# A nanobody against PTS sugar transporter subunit IIA

The target was PTS sugar transporter subunit IIA from a Myxococcota bacterium, possibly a single domain of it: MNLRKVLKKSNICVNLSGKDKPAVLGELLDVIMAGGAVKDRDAAYRALIEREEKMSTGMELGIAIPHARTDAVSDLQVAIGVHPTGIDFNSLDGAPCRIFIMTLAPTGRAGPHIQFIAAMSGIFSDPQKRESILNAKSAGEALSVLL

The starting binder was a nanobody of 126 residues, numbered sequentially rather than by an antibody scheme: QVQLVESGGGLVQAGGSLRLSCAVSGRTSGIYTMGWFRQAPGKEREFVAGIRVRVGYTYVADSAKGRFTISRDNAKNSVYLQMDSLKPEDTALYYCAASNILAFSELPEAEFYSYWGQGTQVTVSS

Predicted structure:
Amino acid sequence: MNLRKVLKKSNICVNLSGKDKPAVLGELLDVIMAGGAVKDRDAAYRALIEREEKMSTGMELGIAIPHARTDAVSDLQVAIGVHPTGIDFNSLDGAPCRIFIMTLAPTGRAGPHIQFIAAMSGIFSDPQKRESILNAKSAGEALSVLL
Amino acid sequence: QVQLVESGGGLVQAGGSLRLSCAVSGRTSGIYTMGWFRQAPGKEREFVAGIRVRVGYTYVADSAKGRFTISRDNAKNSVYLQMDSLKPEDTALYYCAASNILAFSELPEAEFYSYWGQGTQVTVSS
């Protein structure tokens, strides 16, 4: 996957402020909404909530990967978020999440979504990359960690 | 660079039990998930059970829930599938799989698994 074609400064928010899961999902969705490629915000948000209710997307290492399949998009849409203090995301290890990787993908098109998540997993397997993203002061600084 | 070798398959009567083993070798750092899939002749490969190896979180497909248990022994770099109350419809080639993807479609998406074993046959007679 060519990350330079998918990730831009406009896909990144380094100062998420939501205090719970629904608020952070809404914030991340609004980052995606600024790109203008989401046909129906309410449908996209509902898909994210419904997916989260089936099984939490809070993982390990302070990372959450909220995602949904929805016809509200026609191609892969992504957002990267950093929460300065972390929030409870019902993670697998019980720790708060501070790094958020959101994807929206059309129904029936798994390839680009899987490729993007694999690329992010490779980057964030490095503890220095995790520390750098947590200390980024701008979307541009965060983007240079990812590229 | 990661190799997976299954063992423990065989022939068993309905209602019986088997324990499958998967030995993992090579560069095992960065493996987050191990899983078991199965494929019956003429059918698509389907997810059976998975485990997040560092935290121990497990998940089991609905068809195996209550009957199959996945576990790990990190000291031996091994994952196990305990299969109880076996049915003829459990007959399949069982594959061990591993993922270096931190996410979570822990559910049955074979594309999240980068490494696969050769499979071990389980045959359940009626």

The site combined helices, strands and loops. In the starting model, the binder's CDR3 lay across a hydrophobic patch that included target Met59, Ile63, Ile65, Ile114, Ile117 and Ala118. Its CDR2 rested against target Met55, Glu60 and Leu92. Every structure and binding effect described here was predicted by computation, not measured.

## CDR3 and the hydrophobic patch

The first mutant combined Glu106→Pro with Phe112→Trp, and it underperformed the starting design in silico. Glu106 had packed against target Met55, whereas proline only grazed target Leu92. Tryptophan kept the contact with target Ile114 and added His113 and Ile117, but binder Leu102 lost target Met59. The broader aromatic contact did not yield a net gain, and the starting design was kept.

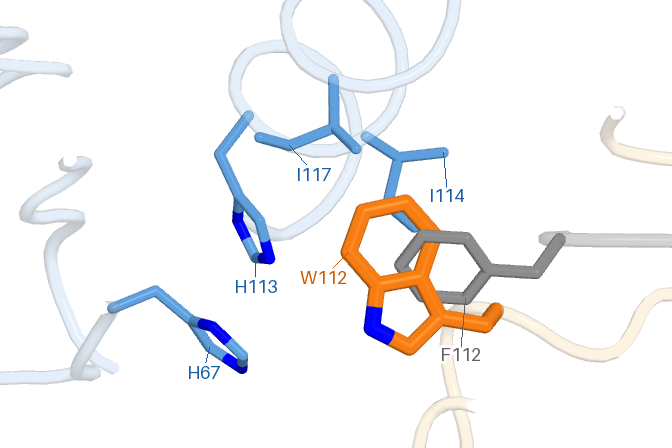
Phe112→Trp beside target His113, Ile114 and Ile117, with the old side chain in gray, the new one in orange and target residues in blue. In every panel, a dashed line is a polar contact in that particular model; a bond that most other predictions lack is treated as absent in the text.

With Ile101→Leu, Leu102→Ile and Ala103→Leu together, predicted affinity increased greatly. Ala103 had reached only target Ile65, while leucine packed against Ile63, Ile65, Met120 and Ser121 and took over the backbone hydrogen bond to Ser121 from binder position 102. Leu101 lay against target Ala118 and Ser121, and Ile102 against target Leu61 and Ser121. Binder Glu106 also gained a salt bridge to target Arg51. Better filling of the hydrophobic patch was a plausible cause, although no single replacement could be credited. This mutant became the running best.

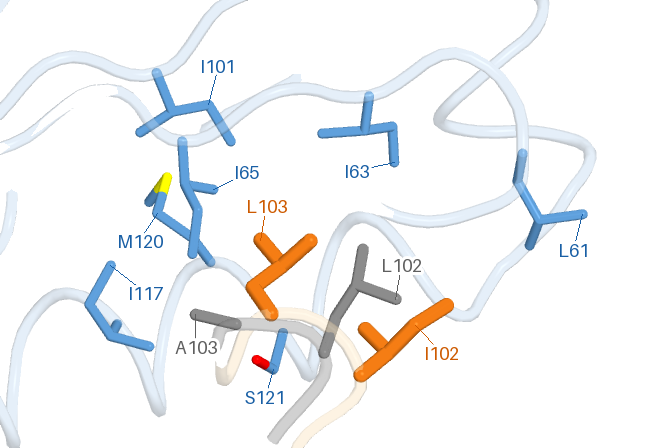
Ala103→Leu and Leu102→Ile among target Leu61, Ile63, Ile65, Met120 and Ser121.

Leu103→Tyr was predicted to diminish binding. Tyrosine kept the backbone hydrogen bond to target Ser121, added a hydrogen bond to the backbone of target Phe124, and packed against Phe124 and Met59. However, it gave up target Ile65 and Met120, which suggested that leucine's shape suited these aliphatic surroundings better than a flat, polar-tipped ring.

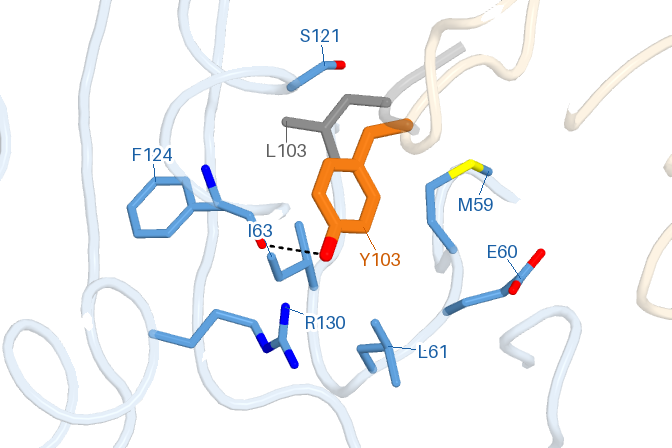
Leu103→Tyr with target Met59, Ile63, Ser121 and Phe124.

Phe112→Tyr left predicted affinity essentially unchanged. The new hydroxyl formed a hydrogen bond to target His113, and the ring stayed on Ile114 but lost Ile117. The gain and loss may have cancelled, and the replacement was not adopted.

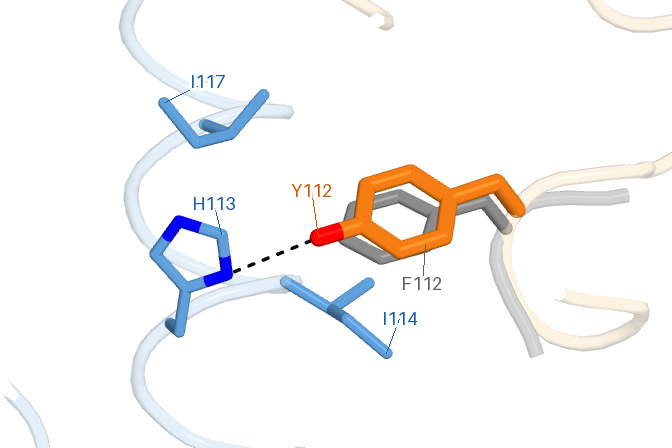
Phe112→Tyr near target His113, Ile114 and Ile117.

A mutant carrying Arg52→Tyr, Leu101→His and Ile102→His underperformed severely in silico. Arg52 had formed a salt bridge with target Glu60, and the two aliphatic residues had covered target Leu61, Ala118 and Ser121. The mutant could not be placed reliably on the target, so its contacts were unknown. Polar histidines may have been poor partners for this largely nonpolar surface.

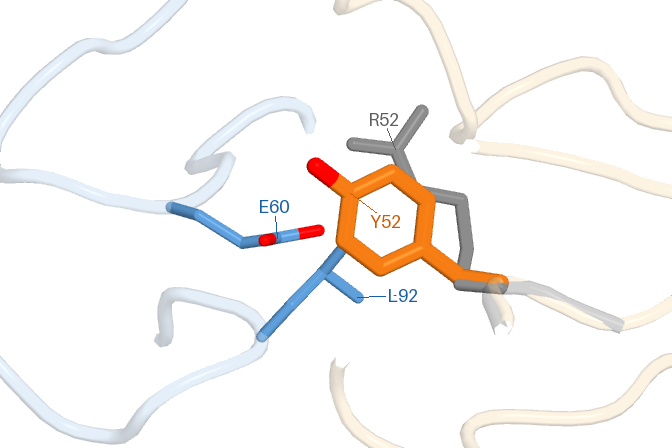
Arg52→Tyr near target Glu60 and Leu92, with the mutant superimposed on the earlier pose.

Predicted affinity decreased with Leu101→Pro. Proline kept leucine's contact with target Ala118 but not with Ser121, and binder Phe112 shifted from target Ile117 to His113. Proline's shorter reach or its constraint on the backbone could have been responsible.

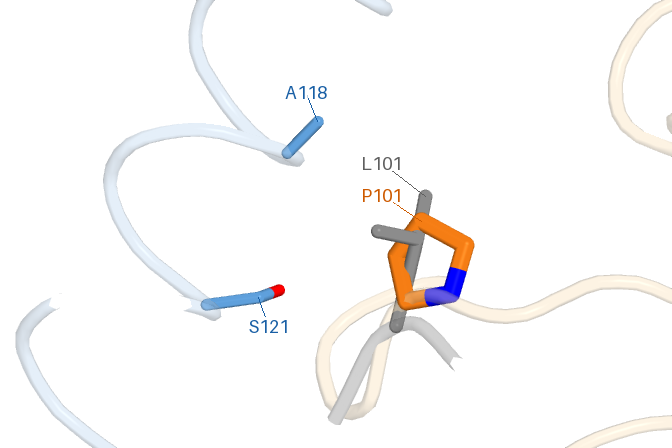
Leu101→Pro beside target Ala118 and Ser121.

Together, Leu101→Val, Phe104→Tyr and Ser105→Thr were predicted to diminish binding sharply. Valine lost target Ala118 and only brushed Ile117 and Ser121. Tyr104 was as marginal a contact as phenylalanine had been, and Thr105 preserved serine's hydrogen bond to target Arg51 and its packing against Met59. The clearest loss was thus at position 101, though the contacts hardly explained so large a drop.

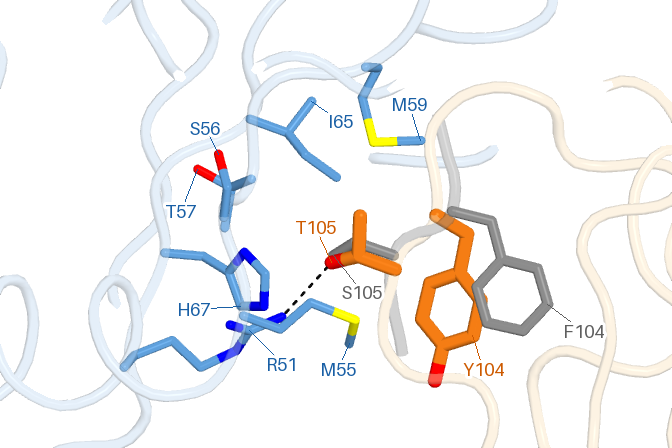
Ser105→Thr and Phe104→Tyr near target Arg51, Met59 and Ile65.

The pair Leu103→Ile and Phe104→Tyr underperformed in silico. Isoleucine retained all of leucine's contacts and added target Phe124, while Tyr104 remained peripheral. Binder Ser105 rearranged, bonding to target Arg51 through the backbone instead and leaving Met59 for His67 and His113. These contacts offered no clear reason for the decline.

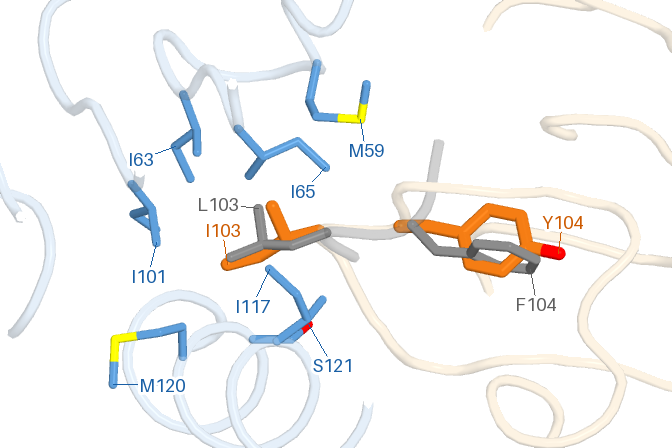
Leu103→Ile and Phe104→Tyr with target Met59, Ile63, Ile65, Met120 and Ser121.

Asn100→Gly made no appreciable difference to predicted binding. Neither residue touched the target consistently, so removing the side chain apparently cost little. The running best kept its asparagine.

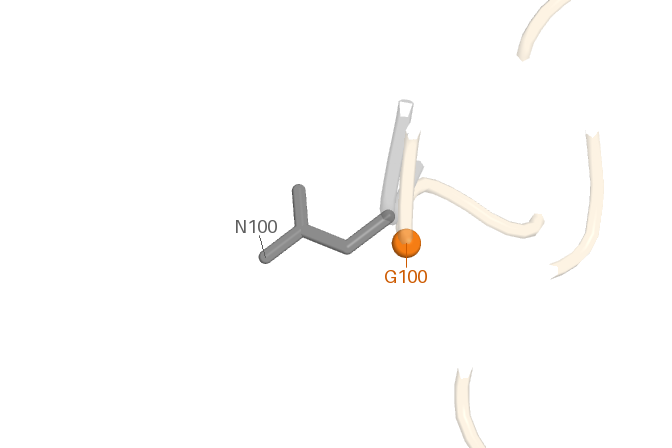
Asn100→Gly, with no target residue close enough to be drawn.

When Leu101→Ser, Phe104→Leu and Ser105→Val were combined, predicted affinity decreased. Ser101 offered a hydrogen bond to target Ser121 in place of leucine's packing, and Leu104 made little contact. Val105 packed against target Thr57, Met59 and Ile65 but lacked a hydroxyl to bond with Arg51. Binder Leu103 also lost its backbone bond to target Ser121. The mutant may have mismatched both sites, putting a polar group where packing was useful and a nonpolar one where a hydrogen bond had been.

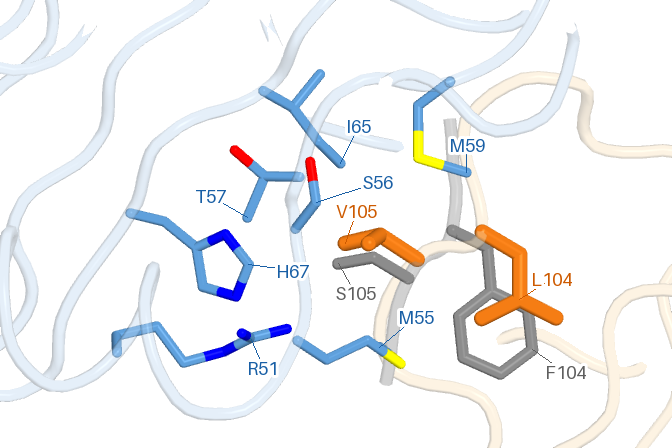
Ser105→Val and Phe104→Leu near target Arg51, Thr57, Met59 and Ile65.

## CDR2 and the flanks of CDR3

Tyr57→Leu, Glu111→Asn and Phe112→Asp together caused a large decrease in predicted affinity. Tyr57 had packed against target Met55 and Leu92, but leucine scarcely reached Leu92. Glu111 and Phe112 had both covered target Ile114, which Asn111 left and Asp112 only skimmed. Binder Ser105 also lost its bond to target Arg51. Exchanging an aromatic ring for a short, charged group beside hydrophobic helix residues probably contributed.

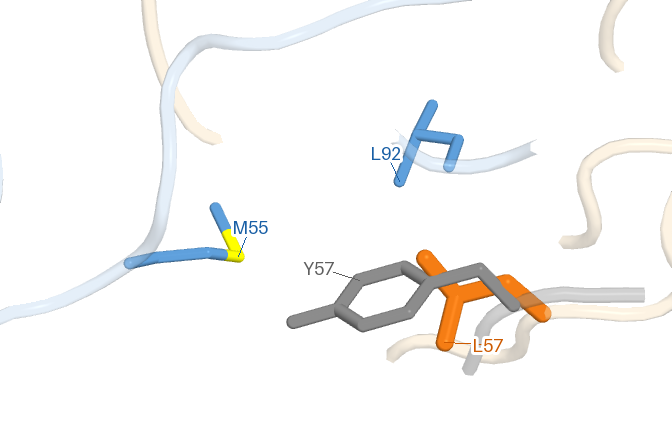
Tyr57→Leu beside target Met55 and Leu92.

The combination of Arg52→Ser and Leu107→Val was predicted to boost binding. Serine gave up the salt bridge to target Glu60 and most of the contact with Leu92. Val107 packed against target Met55, where leucine had made no lasting contact, and binder Tyr59 replaced Tyr57 on that same methionine. Binder Leu101 moved from target Ser121 to Ile117, and Ile102 gained target Met59, although Leu103 lost target Ile63. The smaller side chains may have let the loops settle differently. Both replacements entered the running best.

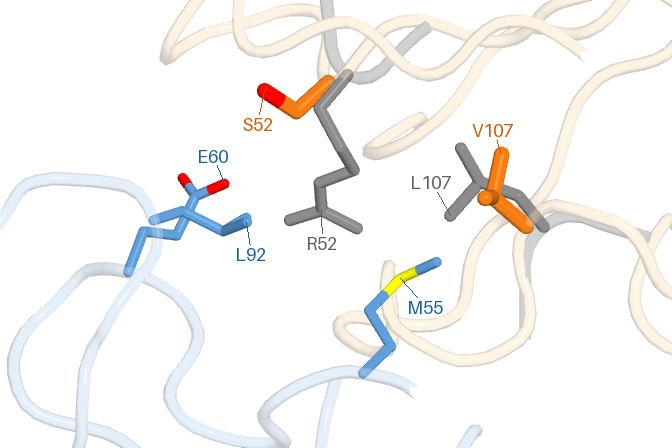
Arg52→Ser and Leu107→Val with target Met55, Glu60 and Leu92.

A mutant with Asn100→Phe, Ser105→Gly and Glu106→Asp underperformed by a wide margin in silico. In the running best, Ser105 hydrogen-bonded to target Arg51 through both side chain and backbone, while Glu106 formed a salt bridge with target Arg51 and a hydrogen bond to His67. No trustworthy complex emerged for the mutant. Losing the serine hydroxyl, loosening the loop with glycine or adding bulk at position 100 could each have played a part.

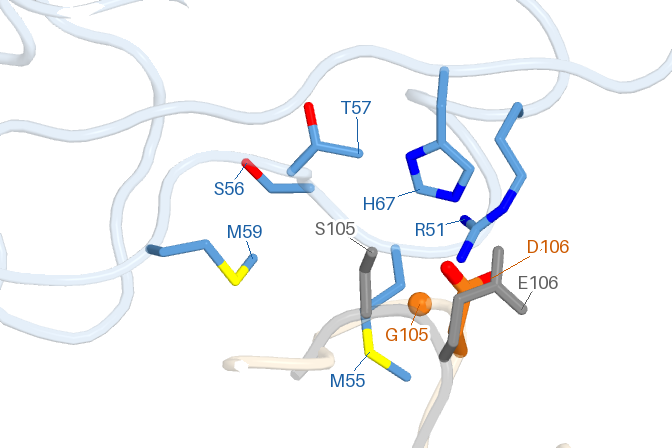
Ser105→Gly and Glu106→Asp near target Arg51 and His67, with the mutant overlaid on the earlier pose.

Ser52→Phe with Leu101→Met was predicted to diminish binding. Phenylalanine added packing against target Met55 and Leu92, and methionine matched leucine's contacts with target Ile117 and Ala118. Binder Leu103 gained contacts, but Ile102 lost target Met59, Glu60 and its backbone bond to Ser121. Disturbance of the neighboring CDR3 residues may have outweighed the added packing.

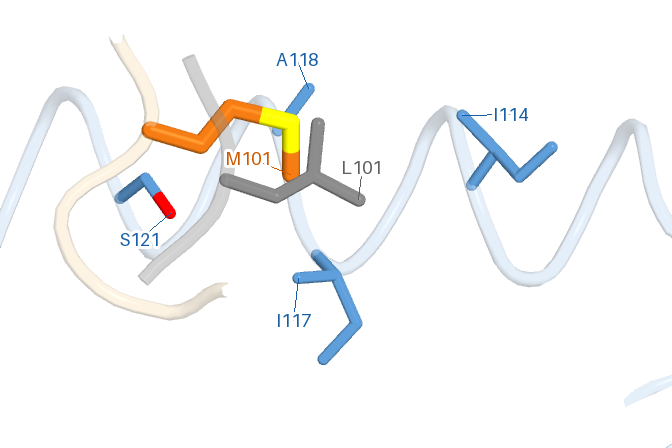
Leu101→Met against target Ile114, Ile117, Ala118 and Ser121.

Phe112→Tyr, tried on the current running best, outperformed it in silico. Tyrosine kept phenylalanine's packing against target His113 and Ile114 and added a hydrogen bond to His113, although binder Ile102 lost target Glu60 and Phe104 lost target Met59. The earlier, neutral test had cost the ring its contact with target Ile117. Here that contact was already absent, which may explain why the hydroxyl now helped. Tyr112 was carried forward.

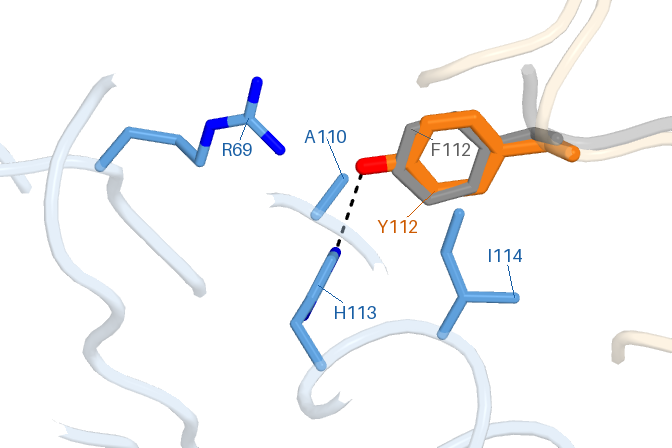
Phe112→Tyr among target Arg69, Ala110, His113 and Ile114.

Predicted affinity held about steady with Tyr57→His and Ile102→Glu. Histidine kept target Leu92, reached Asp93 and hydrogen-bonded to Glu60. Glutamate retained the backbone bond to target Ser121 but lost isoleucine's packing against Met59, Ser121 and Phe124. Because the binder adopted a different pose, this was weak evidence that the original arrangement tolerated a charge there. Neither replacement was kept.

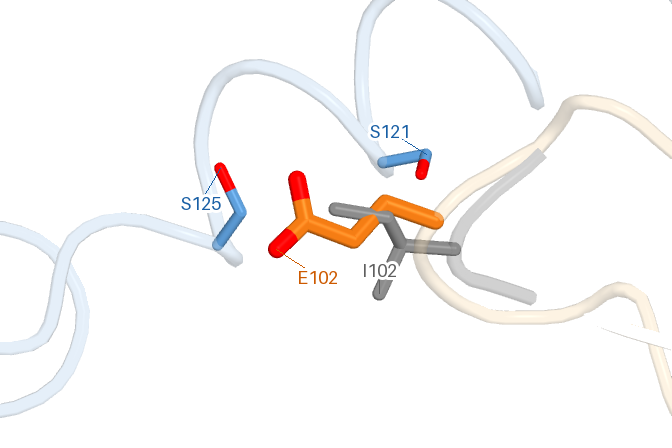
Ile102→Glu near target Ser121 and Ser125, with the old binder superimposed on the new pose.

The mutant bearing Tyr57→Gln and Glu106→Asp performed on a par with the running best in silico and was set aside. Glutamine still packed against target Leu92, and aspartate reproduced glutamate's interactions with target Arg51 and His67, suggesting that either acid would serve. Binder Glu111 and Tyr112 gained polar contacts with target Arg69, while Ile102 lost target Met59.

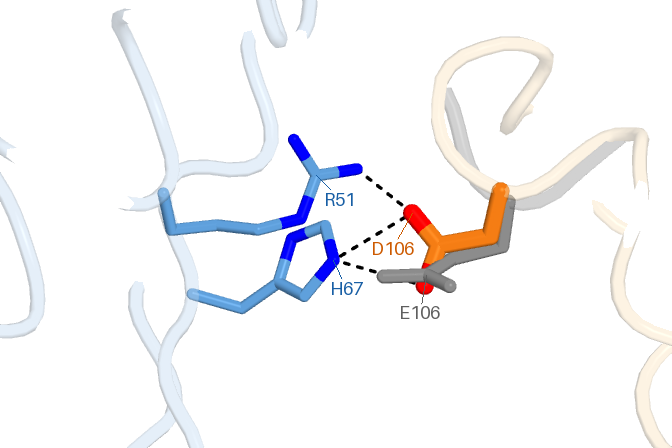
Glu106→Asp beside target Arg51 and His67.

Tyr57→Ala had no clear effect on predicted binding, and tyrosine was retained. Even alanine touched target Leu92, so the aromatic ring seemed to add little in this background.

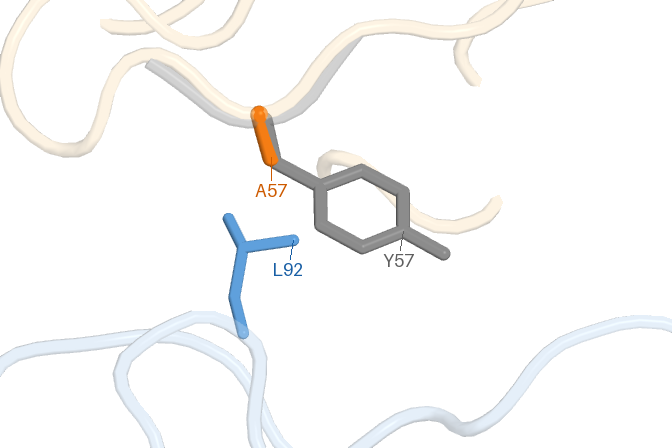
Tyr57→Ala next to target Leu92.

## The interface as a whole

The best design overall carried Arg52→Ser, Ile101→Leu, Leu102→Ile, Ala103→Leu, Leu107→Val and Phe112→Tyr. It far outperformed the starting nanobody in silico, and its interface was modelled with confidence.

Its sequence was: QVQLVESGGGLVQAGGSLRLSCAVSGRTSGIYTMGWFRQAPGKEREFVAGISVRVGYTYVADSAKGRFTISRDNAKNSVYLQMDSLKPEDTALYYCAASNLILFSEVPEAEYYSYWGQGTQVTVSS

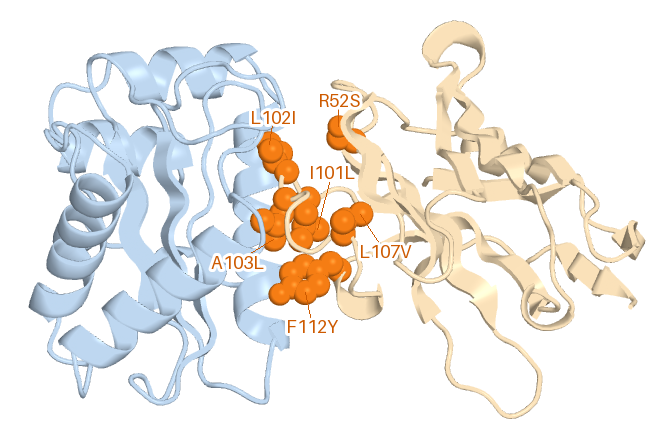
The final complex, with the target in pale blue, the binder in pale orange and side chains that differ from the start as orange spheres.

The predictions favored an aliphatic core at binder positions 101 to 103. Leu101 covered target Ile117 and Ala118, Ile102 met target Met59 and Phe124 while bonding to Ser121 through its backbone, and Leu103 lay against target Ile65, His67 and Ile117. Beside this core, they favored serine at 105 and an acid at 106, facing target Arg51 and His67. Tyrosine at 112 suited target His113 and Ile114 by supplying both a ring and a hydroxyl. A small residue at 52, paired with Val107 against target Met55, was preferred to the original pair despite the lost salt bridge, while position 57 proved permissive in the final background.

The predictions argued against proline at 101 and tyrosine at 103. Less directly, since other replacements accompanied them, they also disfavored short or polar residues at 101, loss of the hydroxyl at 105, aromatic bulk at 52 and aspartate at 112. Additional contacts alone did not reliably raise predicted affinity, so each replacement had to be judged together with its effect on the rest of the loop.